Biochemist: Which surface of the target, a DUF4160 domain-containing protein from Lactobacillus, does this nanobody cover? Here are the sequences, each numbered sequentially rather than by an antibody scheme.

Target: MPNYFRFKNFVLYFYAGDGIEPIHVHITEGRPSKASVKLWLLEDGTCKLAYNRTDISDKELKKLEKFIELNIYRTKL

Starting nanobody: QVQLQESGGGLVQAGGSLRLSCAASGTGYRILNMGWYRQAPGKEREFVATIDLLGGTDYADSVKGRFTISRDNAKNTVYLQMNSLKPEDTAVYYCAVFALRRGRGRGFYNYWGQGTQVTVSS

Structure prediction before any mutation:
């Protein structure tokens, strides 16, 4: 199964934790590359920025975090 | 665990149509991506189609224009409308999901159905 979602011009890749790292998301424009955003997915249902190695603006990044929190990672049944 | 219930397989003549359904259920899981894979005897399982929560779709080249994937998010059910069927489409069709488990054991998981047989006669 694909572990990614396409949203606008972004691709969001979701990774399970492995005991070393918590669960997290990498965000790219287009194909996977070295230059990505990494977000931690916290237990409270929010995202926390690990790093941004892209030209994605803070404004656009906040929209992506909101998309993840509300549509993918939401805690409500 | 997520349980997957497939239905709609059967025997059909070439040129015919079938619609597969797969309902996903599991307490504490959010069903994210859903899809269909198939395996013919003596062959590797192959990708057929996927659909995400936003309705974004992807298809194997061999089925583009003939198969349509759709989903009903209220029912956590995925469908595969198969038109213009060919003998080469004969296979066991597997439903699969990418799911988020919340709470204990939080993470992303893949689950697979038991499969439903599709047989296309010439």
């Amino acid at each position: 199964m694909p572990n990614y979602f396409r949203f606008k011009n972004f691709v969001l890749y979701f990774y399970a934790g492995d005991g070393i790292e918590p669960i997290h998301v990498h965000i790219t424009e287009g194909r996977p590359s070295k230059a990505s955003v990494k977000l931690w997915l916290l237990e409270d249902g929010t995202c926390k920025l690990a790093y941004n190695r892209t030209d994605i603006s803070d404004k656009e990044l906040k929209k992506l975090e909101k998309f993840i929190e509300l549509n993918i990672y939401r805690t409500k049944l | 665990q997520v349980q997957l219930q497939e239905s709609g397989g059967g025997l059909v003549q070439a040129g015919g149509s079938l619609r597969l359904s797969c309902a996903a259920s599991g307490t504490g899981y959010r069903i994210l991506n859903m899809g269909w894979y198939r395996q013919a005897p003596g062959k590797e399982r192959e990708f057929v189609a996927t659909i995400d929560l936003l309705g974004g779709t992807d298809y194997a080249d061999s089925v583009k224009g003939r198969f349509t994937i759709s989903r009903d998010n209220a029912k956590n059910t995925v469908y595969l409308q198969m038109n213009s069927l060919k003998p080469e489409d004969t296979a066991v069709y597997y439903c699969a999901v990418f799911a988020l488990r919340r709470g204990r054991g939080r993470g992303f998981y893949n689950y697979w159905g038991q499969g439903t047989q599709v047989t296309v006669s010439s």

Structural biologist: It covers the target's N-terminal segment, strand residues including Phe5, Phe14 and Leu41, the helical Phe67 and Asn71, and the C-terminal tail. All structures and binding changes here come from computation, not measurement.

Biochemist: What does R30E/L100V do to the nanobody?

Structural biologist: Arg30 in CDR1 hydrogen-bonds to the target's Asn71 backbone, near the like-charged Arg74, while Leu100 in CDR3 rests against target Tyr73. Predicted affinity falls sharply. No reliable pose emerges, and the two mutations' effects cannot be separated.

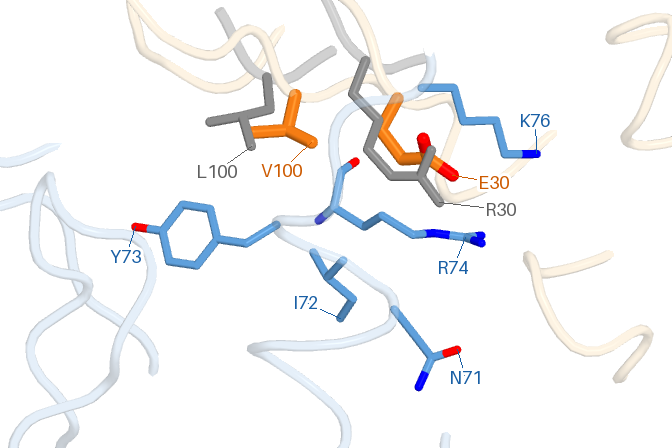
R30E/L100V beside target Asn71, Tyr73 and Arg74, with old side chains gray, new ones orange and target residues blue. Throughout, dashed lines are the polar contacts of just the one model drawn; the text counts only contacts that most of the models share.

Biochemist: And N110L?

Structural biologist: Asn110 in CDR3 lies against the target's Met1. Leucine is predicted to be strongly deleterious, leaving the binding mode uncertain. That one contact doesn't explain why.

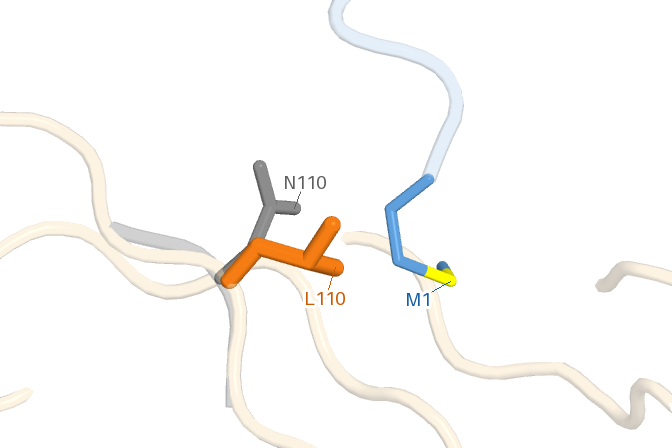
N110L near target Met1, with the variant laid onto the earlier pose.

Biochemist: What about R30Q?

Structural biologist: It replaces the arginine bonded to target Asn71 with an uncharged residue, and is predicted to be neutral. Gln30 only grazes target Asn71, Ile72 and Arg74, while binder Arg106 gains a hydrogen bond to the target's Leu42 backbone. Arg30 seems dispensable, but the starting design remains the running best.

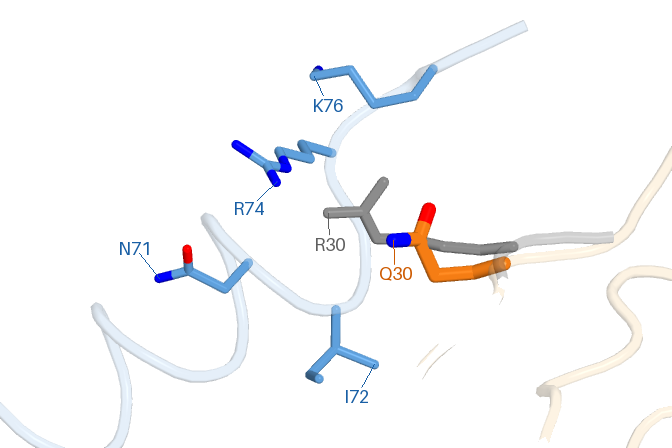
R30Q with target Asn71, Ile72 and Arg74.

Biochemist: How does L32K fare?

Structural biologist: Leu32 in CDR1 sits against target Phe5 and Ile72. Lysine is expected to reduce affinity. The pose changes, with Lys32 bonding to the target's Leu70 backbone and touching Asn71, perhaps because the original nonpolar site suits a charge poorly.

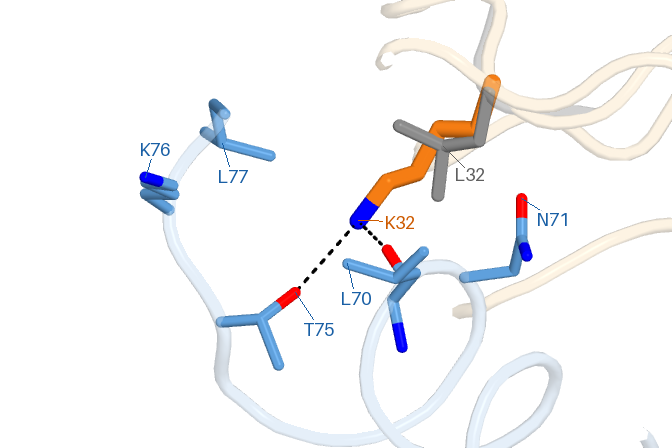
L32K near target Leu70 and Asn71, with the old binder laid onto the new pose.

Biochemist: What happens with L54D?

Structural biologist: Leu54 in CDR2 leans on target Phe67. Predicted affinity drops steeply, and the complex cannot be modelled with confidence. Aspartate probably gives up water without gaining a suitable partner at that ring.

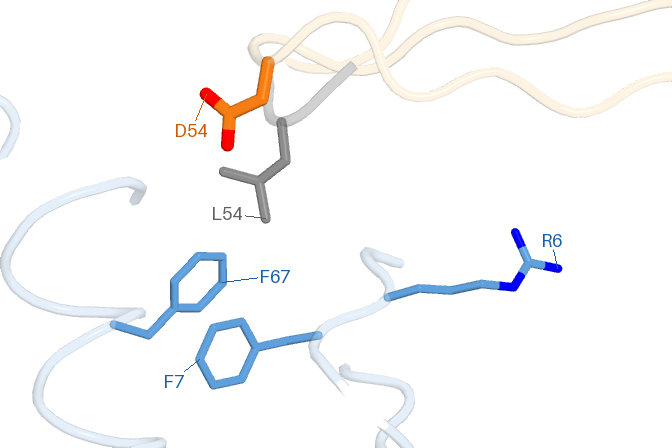
L54D with target Arg6, Phe7 and Phe67.

Biochemist: And L32M/V97Y?

Structural biologist: Leu32 touches target Phe5 and Ile72, while Val97 in CDR3 just brushes target Met1. Predicted affinity rises, making this the running best. Met32 keeps both partners and adds target Phe14; Tyr97 remains peripheral. Binder Arg30 and Leu54 pick up target Leu77 and Phe5 respectively, though binder Asn33 loses Phe5. Flexible methionine may fill the site better, but neither mutation is seen alone.

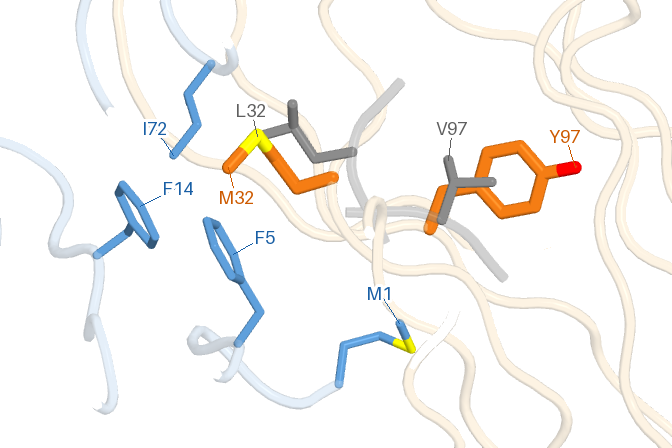
L32M/V97Y with target Met1, Phe5, Phe14 and Ile72.

Biochemist: With those two carried forward, what does L54R do?

Structural biologist: Leu54 now contacts the target's Phe5, Phe7 and Phe67. Arginine is expected to reduce affinity greatly. It keeps Phe7 and Phe67 but loses Phe5, and binder Arg30 loses target Leu77. Taken with the aspartate result, this suggests the aromatic cluster disfavors either charge.

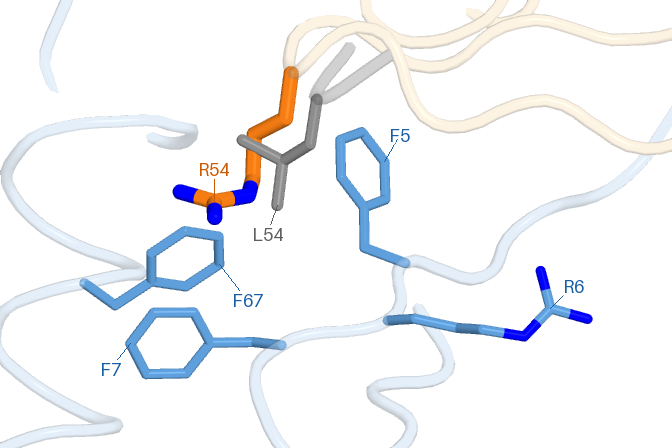
L54R with target Phe5, Phe7 and Phe67.

Biochemist: What about R106W?

Structural biologist: Arg106 in CDR3 lies along target Ile23 and Glu43, hydrogen-bonding to Tyr73 and the Leu41 and Leu42 backbones. Predicted affinity is essentially unchanged, so the running best stands. Trp106 packs against target Ile23, Leu42, Glu43 and Tyr73; its broad ring may compensate for the lost bonds.

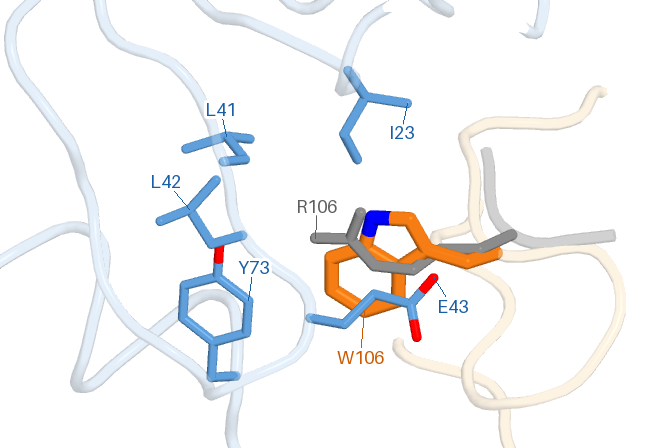
R106W with target Ile23, Leu41, Leu42, Glu43 and Tyr73.

Biochemist: And N33D?

Structural biologist: Asn33 in CDR1 hydrogen-bonds to the backbone of target Pro2 and Tyr4. The mutation is predicted to be highly deleterious, with no dependable pose. Asparagine can both donate and accept hydrogen bonds, whereas charged aspartate only accepts, which likely spoils that pairing.

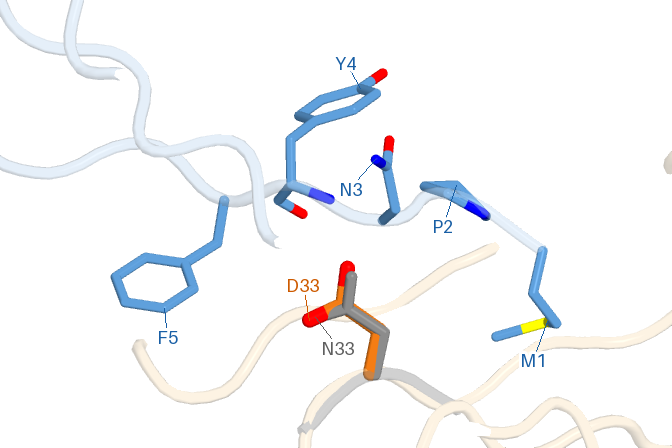
N33D near target Pro2 and Tyr4, with the variant laid onto the earlier pose.

Biochemist: How does F98W compare?

Structural biologist: Phe98 in CDR3 nestles against target Met1, Asn3 and Phe14. With tryptophan, predicted affinity falls. All three contacts persist, but binder Phe108 loses target Leu41, so the larger ring may disturb neighboring packing.

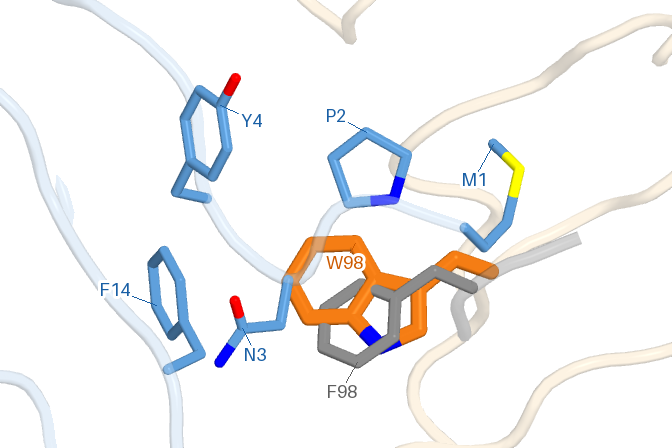
F98W with target Met1, Asn3 and Phe14.

Biochemist: What does G35L do?

Structural biologist: Gly35 in CDR1 scarcely reaches target Met1. A large fall in affinity is predicted. The nanobody binds differently in the model, with Leu35 against target Phe67, suggesting the original arrangement has no room for it.

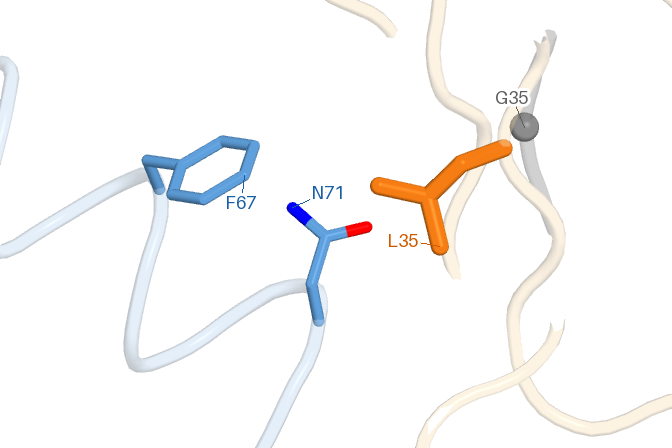
G35L near target Phe67 and Asn71, with the old binder laid onto the new pose.

Biochemist: And T50A/Y97F?

Structural biologist: Thr50 in CDR2 contacts target Pro2, and Tyr97 skims target Met1. The pair is expected to reduce affinity. Yet both contacts survive, and binder Asp58 gains a hydrogen bond to target Tyr4 and a salt bridge with Arg6. The contacts explain neither the decline nor which mutation causes it.

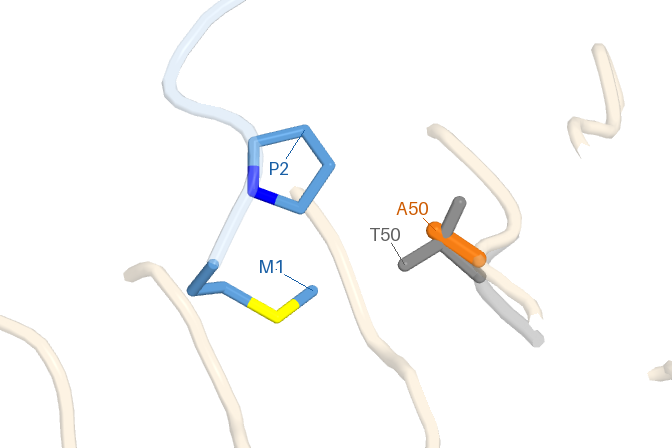
T50A with target Met1 and Pro2.

Biochemist: What about F98I?

Structural biologist: This removes the ring touching target Met1, Asn3 and Phe14. Predicted affinity falls heavily. Ile98 misses Phe14, binder Met32 loses target Phe5 and Phe14, and binder Tyr37 loses its bond to the target's Met1 backbone. With both smaller and larger replacements faring worse, phenylalanine's shape appears to organize this region.

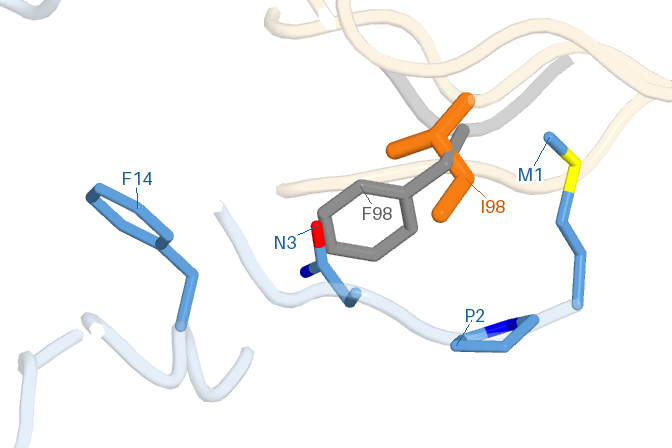
F98I with target Met1, Asn3 and Phe14.

Biochemist: How does R30N/L54R fare?

Structural biologist: Arg30 bonds to the target's Asn71 backbone and touches Ile72, Thr75 and Leu77; Leu54 meets the target's three phenylalanines. The combination is predicted to be severely deleterious, and no trustworthy pose results. L54R alone could account for that, leaving the effect of R30N unknown.

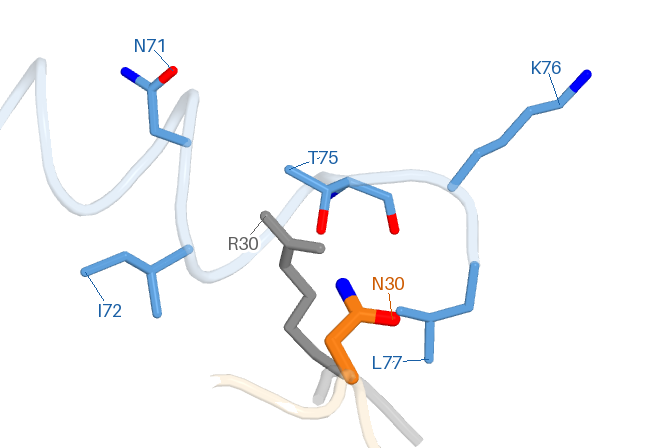
R30N near target Asn71, Ile72, Thr75 and Leu77, with the variant laid onto the earlier pose.

Biochemist: And L53D/L100R?

Structural biologist: Leu53 in CDR2 lightly touches target Phe5, and Leu100 rests on target Tyr73. Together the mutations are expected to reduce affinity sharply, leaving the pose unresolved. Both put charges beside aromatic rings, which may be costly, but either could be responsible.

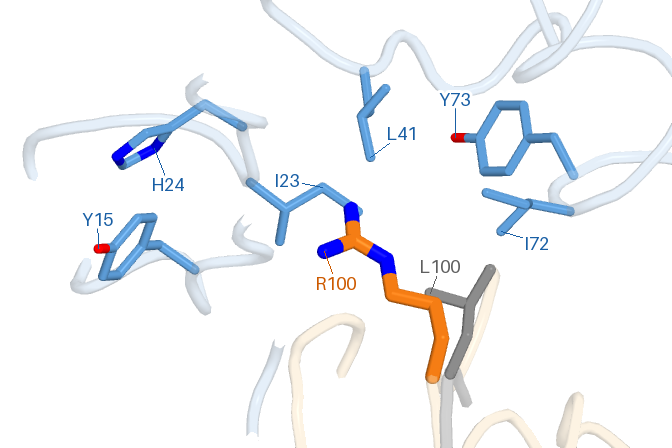
L100R near target Ile23, Leu41 and Tyr73, with the variant laid onto the earlier pose.

Biochemist: What does R30Y do?

Structural biologist: It replaces the arginine contacting target Asn71, Ile72, Thr75 and Leu77. Tyrosine is predicted to be beneficial and gives the new running best. Tyr30 packs against target Tyr73 and Lys76. Target Leu77 gains contacts with binder Val2 and Ala24 and a backbone hydrogen bond with binder Gly28, although binder Arg106 loses its bond to target Tyr73. Since glutamine was predicted to be neutral in the starting design, the ring probably does more than remove charge, perhaps helping seat the target's tail.

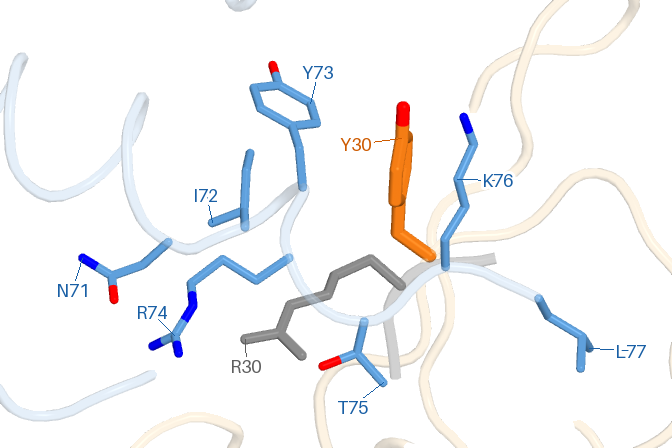
R30Y with target Asn71, Tyr73, Lys76 and Leu77.

Biochemist: Which design is best overall?

Structural biologist: R30Y/L32M/V97Y, with a confidently modelled interface and much higher predicted affinity than the start.

Final nanobody: QVQLQESGGGLVQAGGSLRLSCAASGTGYYIMNMGWYRQAPGKEREFVATIDLLGGTDYADSVKGRFTISRDNAKNTVYLQMNSLKPEDTAVYYCAYFALRRGRGRGFYNYWGQGTQVTVSS

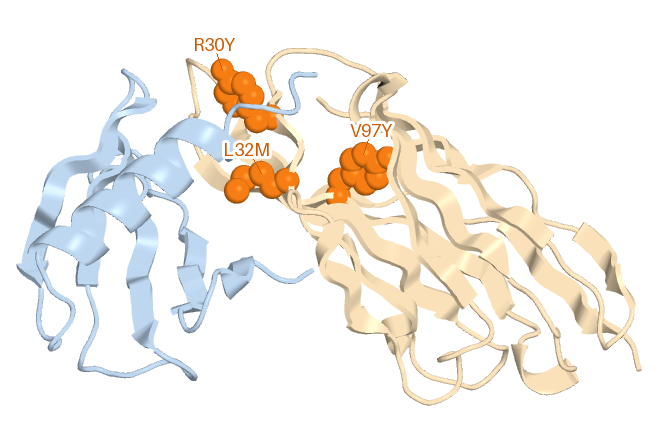
The final complex, with the target pale blue, the binder pale orange and side chains that differ from the start as orange spheres.

Biochemist: So what does this target want from a binder?

Structural biologist: The predictions favor nonpolar packing framed by backbone hydrogen bonds. On the binder, that means phenylalanine at 98 against target Met1 and Phe14, a hydrophobic residue at 32 (methionine, alongside Tyr97), and leucine at 54 against target Phe67. They favor binder Asn33 pairing with the target's N-terminal backbone, Asn110 beside target Met1, and tyrosine at 30, with CDR1 hydrogen-bonding along the target's tail. Binder position 106 accepts arginine or tryptophan. They disfavor lysine at 32, aspartate at 33, either charge at 54, leucine at 35 or 110, and resizing Phe98.